A lysine, its long stem and charged tip lying among nonpolar side chains, marks this largely helical site on a hemerythrin-like domain-containing protein from the Terrabacteria group. The binder is a 69-residue minibinder. Every structure and every effect on binding described here is computed, not measured.

Target sequence: MTTLTQPLRDEHKELFPFVDQIRQAADLIGDAPVAEILRGVEEVYDFLAHHLKPHAEAEEAALYPVVQKVLGSPDATKTMSRDHVEVGRYIEELATLKKDIGGATLTAEQVKSLRRVLYGVYALVKLHFAKEEEVYLPILDRRLTPESAQEMFEAMEDAAHKAKHAAHDR

Starting binder: SIEELAKKAKELAKELKKIQKKNPDDFGDLEDFIDNQEDNIEQMVKFFFPKKVQKSMKEFYEELIKLYQ

That lysine is the target's K131. The binder's first helix runs from the target's E134 toward Y119, a loop passes R115, and the second helix crosses R82 and K131. All swaps are in the binder, and each mutant is compared with the working design, the best so far.

## Mutant 1: M44Y

M44Y, in helix 2, is predicted to be deleterious. Methionine rests on the target's T79 and K131; tyrosine keeps K131 but trades T79 for V135 and Y136. Hydrogen bonds to the target's R82 and E86 disappear, suggesting that the rigid ring disturbs the helix's seating.

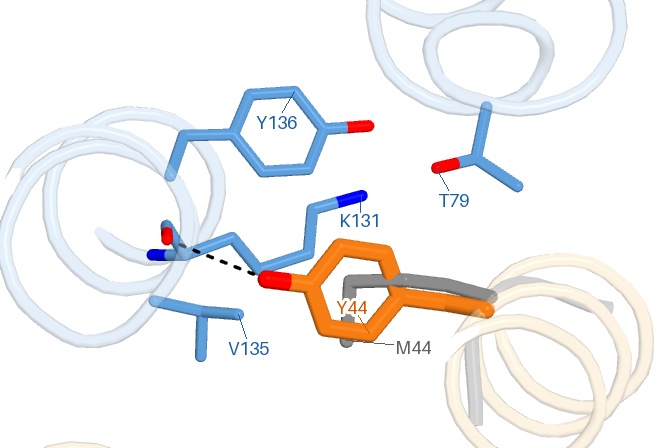
M44Y near the target's T79, K131, V135 and Y136, with the old side chain gray, the new one orange and target residues blue. Only one of the repeated predictions is pictured each time, with dashes for its possible hydrogen bonds; the description keeps to bonds found in a majority of the models.

## Mutant 2: Q37E, Q43R

With Q37E and Q43R in helix 2, predicted affinity falls sharply. The binder can no longer be placed reliably. Q37 hydrogen-bonds to the target's E86 and Q43 grazes K78 and R82, so either swap may bring like charges together.

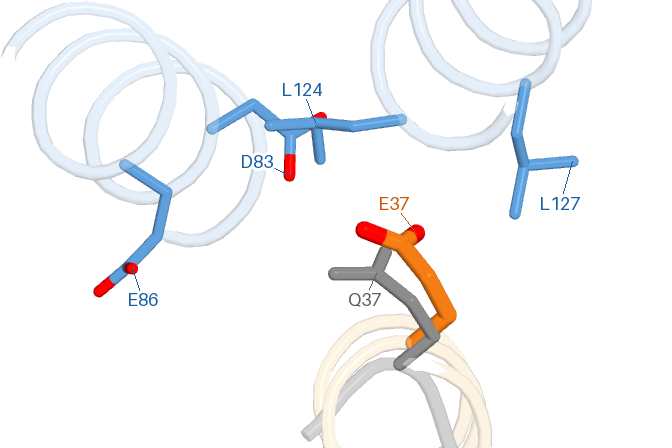
Q37E with the target's D83, E86, L124 and L127.

## Mutant 3: F47K

F47K, late in helix 2, scores far below the working design. Phenylalanine covers the target's S73, D75 and A76. The mutant's position is uncertain, but a flexible, charged chain probably replaces that broad ring poorly.

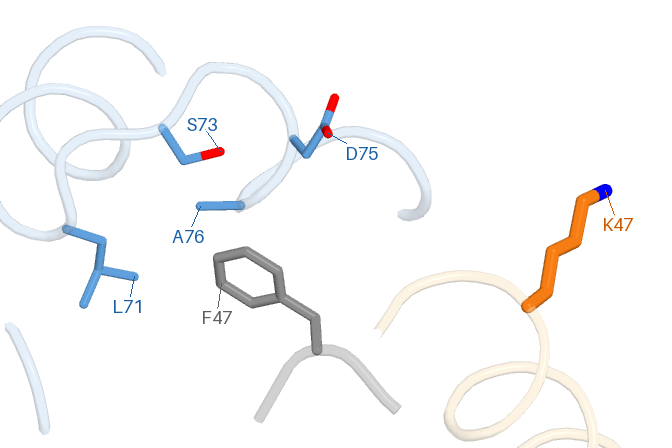
F47K laid onto the earlier pose, beside the target's S73, D75 and A76.

## Mutant 4: D39E, N40S

The helix 2 pair D39E and N40S is predicted to be deleterious. D39 forms a salt bridge with the target's R82, while N40 hydrogen-bonds to T79, D83 and K131. Serine may be too short for that network, though no dependable model of the complex emerges.

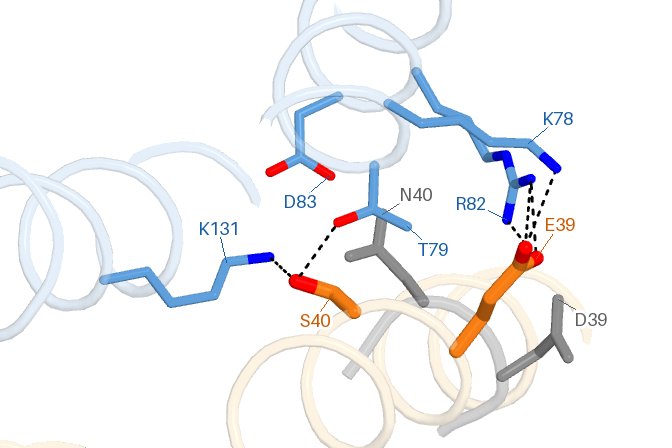
D39E and N40S with the target's T79, R82, D83 and K131.

## Mutant 5: F27Y, D39L

Combining F27Y in the first loop with D39L in helix 2 makes predicted affinity fall steeply. F27 lies against the target's Y119, and leucine cannot reproduce D39's salt bridge to R82. The mutant's placement is unresolved, and neither swap can be singled out.

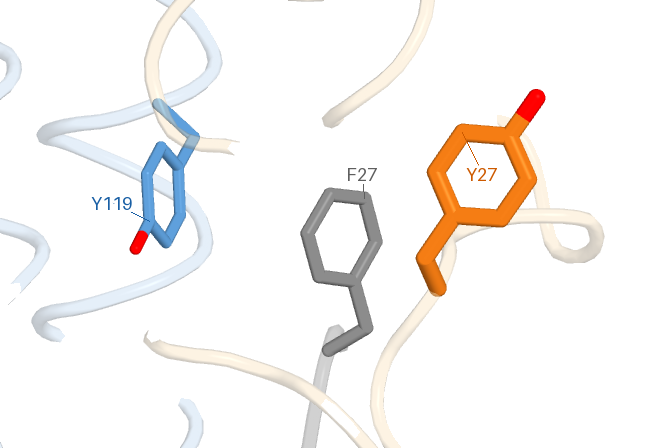
F27Y laid onto the earlier pose, beside the target's Y119.

## Mutant 6: F27M, I41E

F27M in the loop, with I41E in helix 2, scores below the working design. The new contacts are unclear. Besides removing the ring beside the target's Y119, the pair puts a charge where I41 meets L127 and K131, which may be costly to bury.

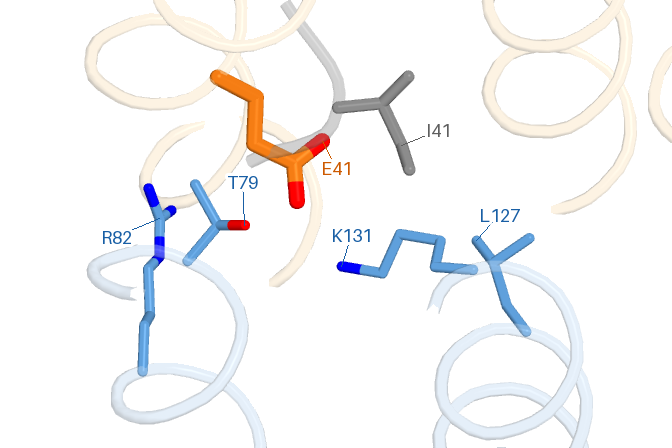
I41E laid onto the earlier pose, near the target's L127 and K131.

## Mutant 7: A9L, Q43E

A9L in helix 1 and Q43E in helix 2 are together predicted to be beneficial. Both original residues only skim the target. Leucine now reaches its L127, while glutamate rests on T79 and pairs with R82, which D39 releases. Added nonpolar contact and complementary charge could each contribute. Both swaps enter the working design.

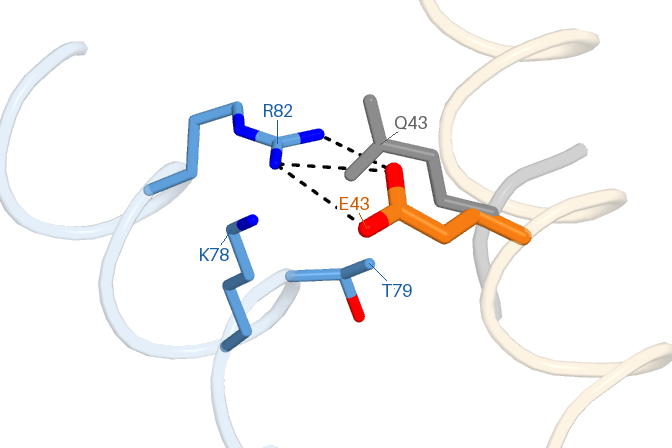
Q43E with the target's K78, T79 and R82.

## Mutant 8: Q37L, N40D

Predicted affinity rises with Q37L and N40D in helix 2. Aspartate gives up asparagine's hydrogen bond to the target's D83 but forms salt bridges with R82 and K131. L37 only brushes the target's L127, where Q37 had come to rest. The charge pairing is the likelier explanation, though it is not tested alone. Both swaps are kept.

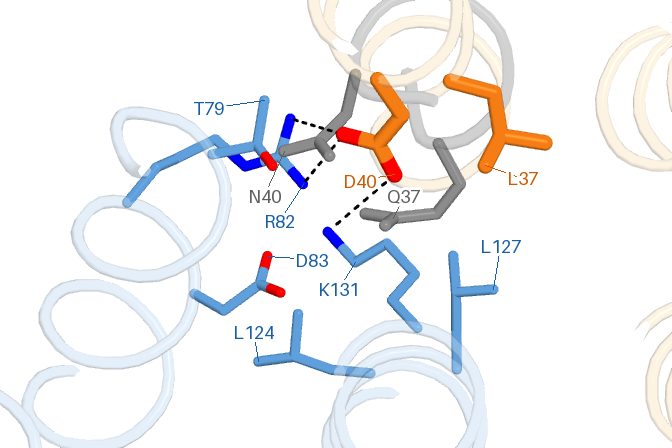
N40D and Q37L with the target's R82, D83, L127 and K131.

## Mutant 9: N23F

The loop swap N23F is predicted to be strongly deleterious. Phenylalanine leans on the target's R115 and Y119 but cannot keep asparagine's hydrogen bond to R115. Helix 2 also loses bonds to the target's Y90 and R82, so the ring may unsettle more than the loop.

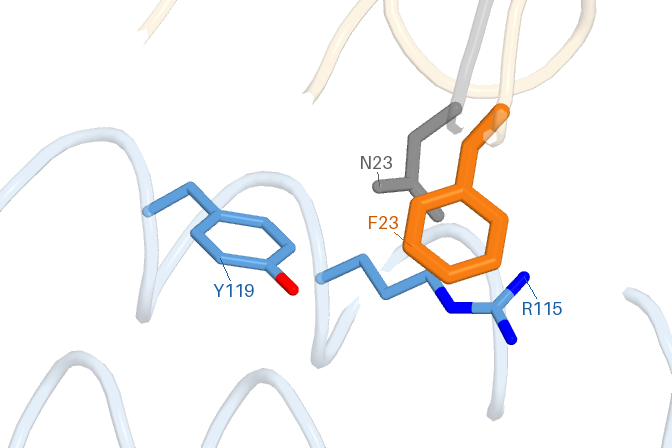
N23F with the target's R115 and Y119.

## Mutant 10: F47I, F60N

A mutant carrying F47I in helix 2 and F60N in helix 3 scores far below the working design. Isoleucine keeps the target's A76 but leaves S73 and D75, and asparagine abandons F60's contact with L127. Losing either ring's broad surface could account for this.

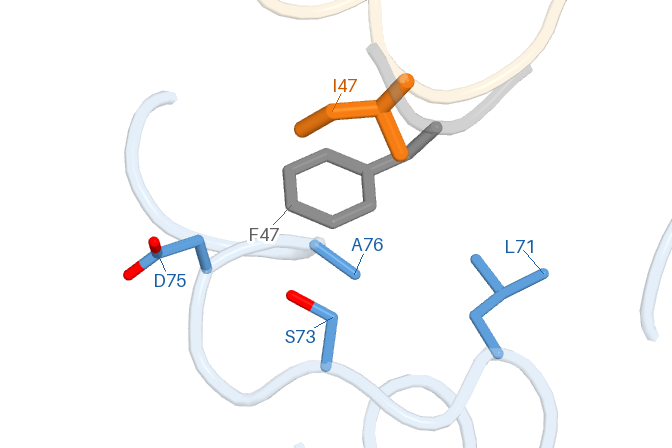
F47I with the target's S73, D75 and A76.

## Mutant 11: D26E, F33Y

Predicted affinity falls heavily with D26E in the loop and F33Y in helix 2. D26 sits loosely near the target's R115, while F33 nestles against A123, L124 and L127. A hydroxyl may suit that nonpolar patch poorly, but no trustworthy arrangement is found to show it.

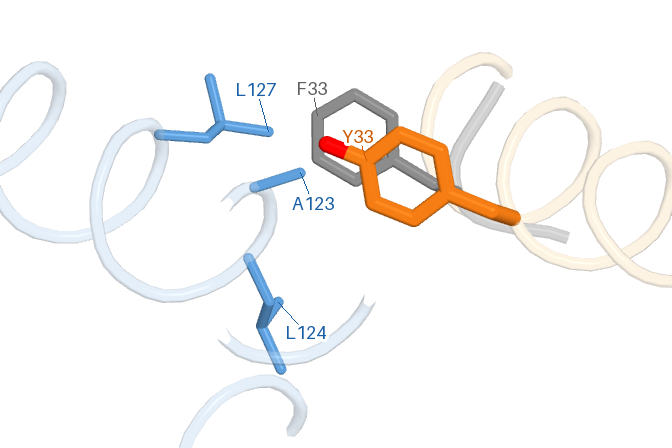
F33Y with the target's A123, L124 and L127.

## Mutant 12: K8A

K8A, in helix 1, is predicted to be highly deleterious. Lysine lies across the target's A130 and forms salt bridges with E133 and E134. Alanine has neither the reach nor the charge, which may be why the binder finds no well-defined position.

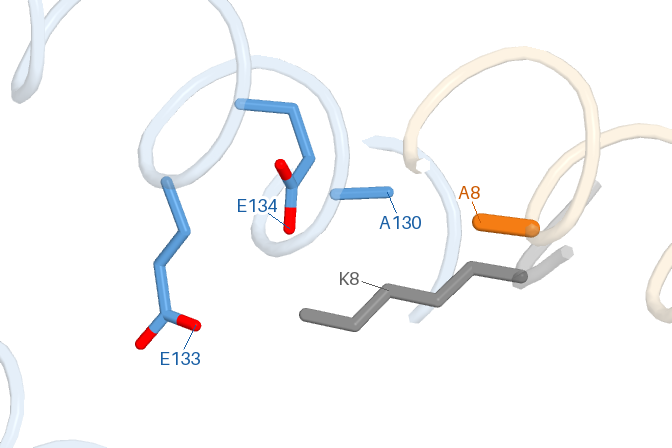
K8A with the target's A130, E133 and E134.

## Mutant 13: L5S, N23M

L5S in helix 1, paired with N23M in the loop, scores far below the working design. Serine hydrogen-bonds to the target's E134 but loses leucine's contact with A130. Methionine leaves R115 for the target's Y119. The whole binder shifts, perhaps because both ends of helix 1 are altered.

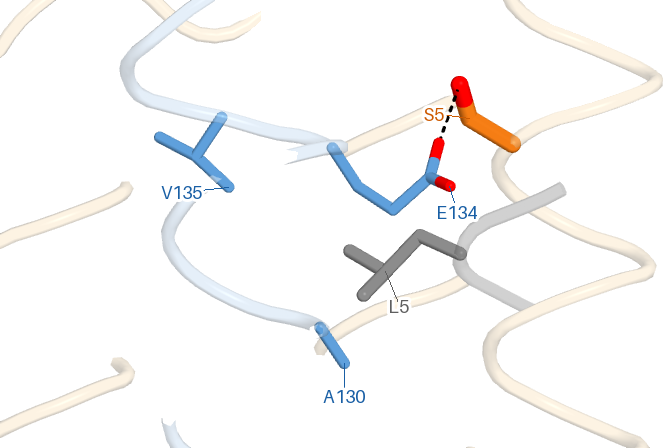
L5S with the target's A130, E134 and V135.

## Mutant 14: L9Y, L37A

With L9Y in helix 1 and L37A in helix 2, predicted affinity falls. Both leucines lightly touch the target's L127; tyrosine presses closer, while alanine loses touch. K8 also loses its salt bridge to the target's E133. Crowding or a new cavity could be responsible.

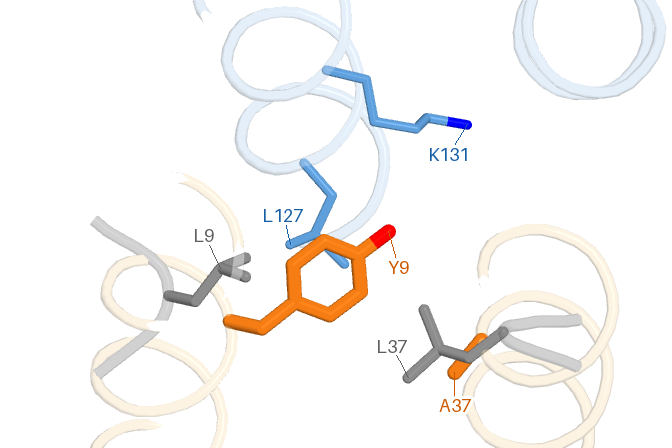
L9Y and L37A with the target's L127 and K131.

## Mutant 15: F27L

The loop swap F27L is predicted to be strongly beneficial. By now F27 has no lasting target contact, and leucine merely grazes the target's Y119, so direct contacts explain little. The smaller residue may let the binder settle: D26 gains Y119 and L5 gains the target's V135, although N23 loses its hydrogen bond to R115. The working design takes this swap.

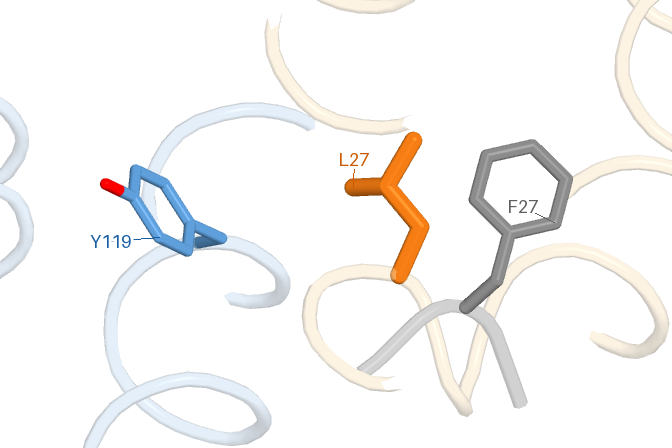
F27L beside the target's Y119.

## Mutant 16: M44Y

On this new background, M44Y scores far below the working design. Methionine lies on the target's K131, and tyrosine again extends to V135 and Y136. The binder's L5 loses V135 and F49 loses L71 and Y136, suggesting that the ring displaces its neighbours.

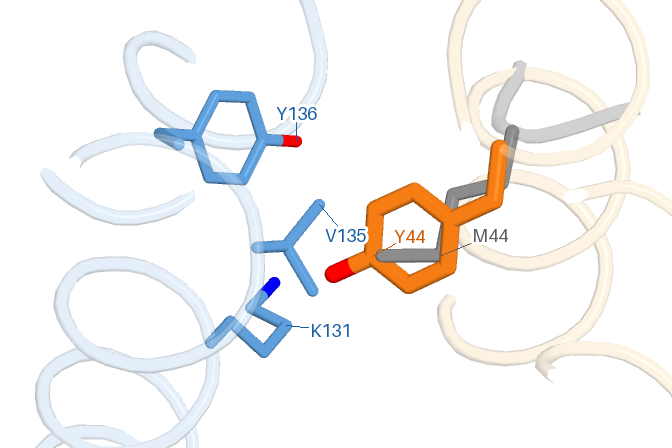
M44Y with the target's K131, V135 and Y136.

## Mutant 17: L12I, D26R

Predicted affinity falls markedly with L12I in helix 1 and D26R in the loop. Isoleucine keeps the target's K126 but loses L127. Arginine pairs with the target's D31 and hydrogen-bonds to Y119, yet replaces aspartate's salt bridge to R115 with like charges in close quarters. Either change could be costly.

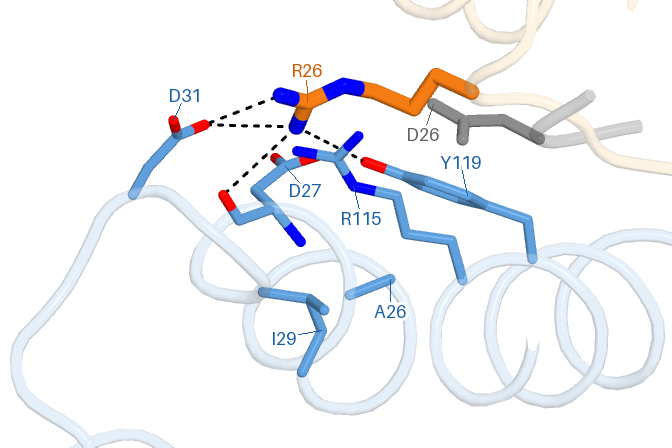
D26R with the target's D31, R115 and Y119.

## The resulting design

The best design is mutant 15, carrying A9L, F27L, Q37L, N40D and Q43E. It scores far above the starting binder, and its interface is modelled with confidence.

Final binder: SIEELAKKLKELAKELKKIQKKNPDDLGDLEDFIDNLEDDIEEMVKFFFPKKVQKSMKEFYEELIKLYQ

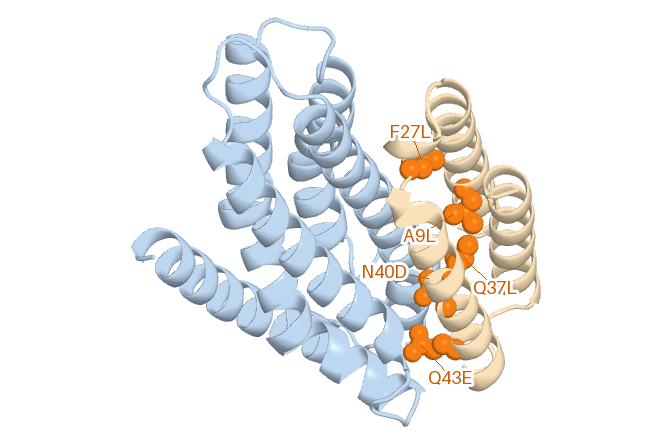
The final complex, with the target pale blue, the binder pale orange and side chains that differ from the start as orange spheres.

## What this target wants

The predictions favor nonpolar coverage of the target's A123, L127 and A130, supplied by the binder's L5, L12, L16, F33 and F60. They also favor flexible M44 against the target's K131 and aromatic F47 over S73 to A76, with F49 covering nearby L71, V135, Y136 and I139.

Around this packing, the favored charges complement the target: binder K8 for E133 and E134, D40 and E43 near R82 and K131, and D26 and D29 for R115 and R116. In the binder's loop, leucine is preferred at 27 and asparagine at 23.

Single swaps argue against tyrosine at 44, phenylalanine at 23, lysine at 47 and alanine at 8. Paired swaps, with less certainty, argue against polar groups at 5, 33, 41 and 60, and against positive charge facing the target's R82 or R115.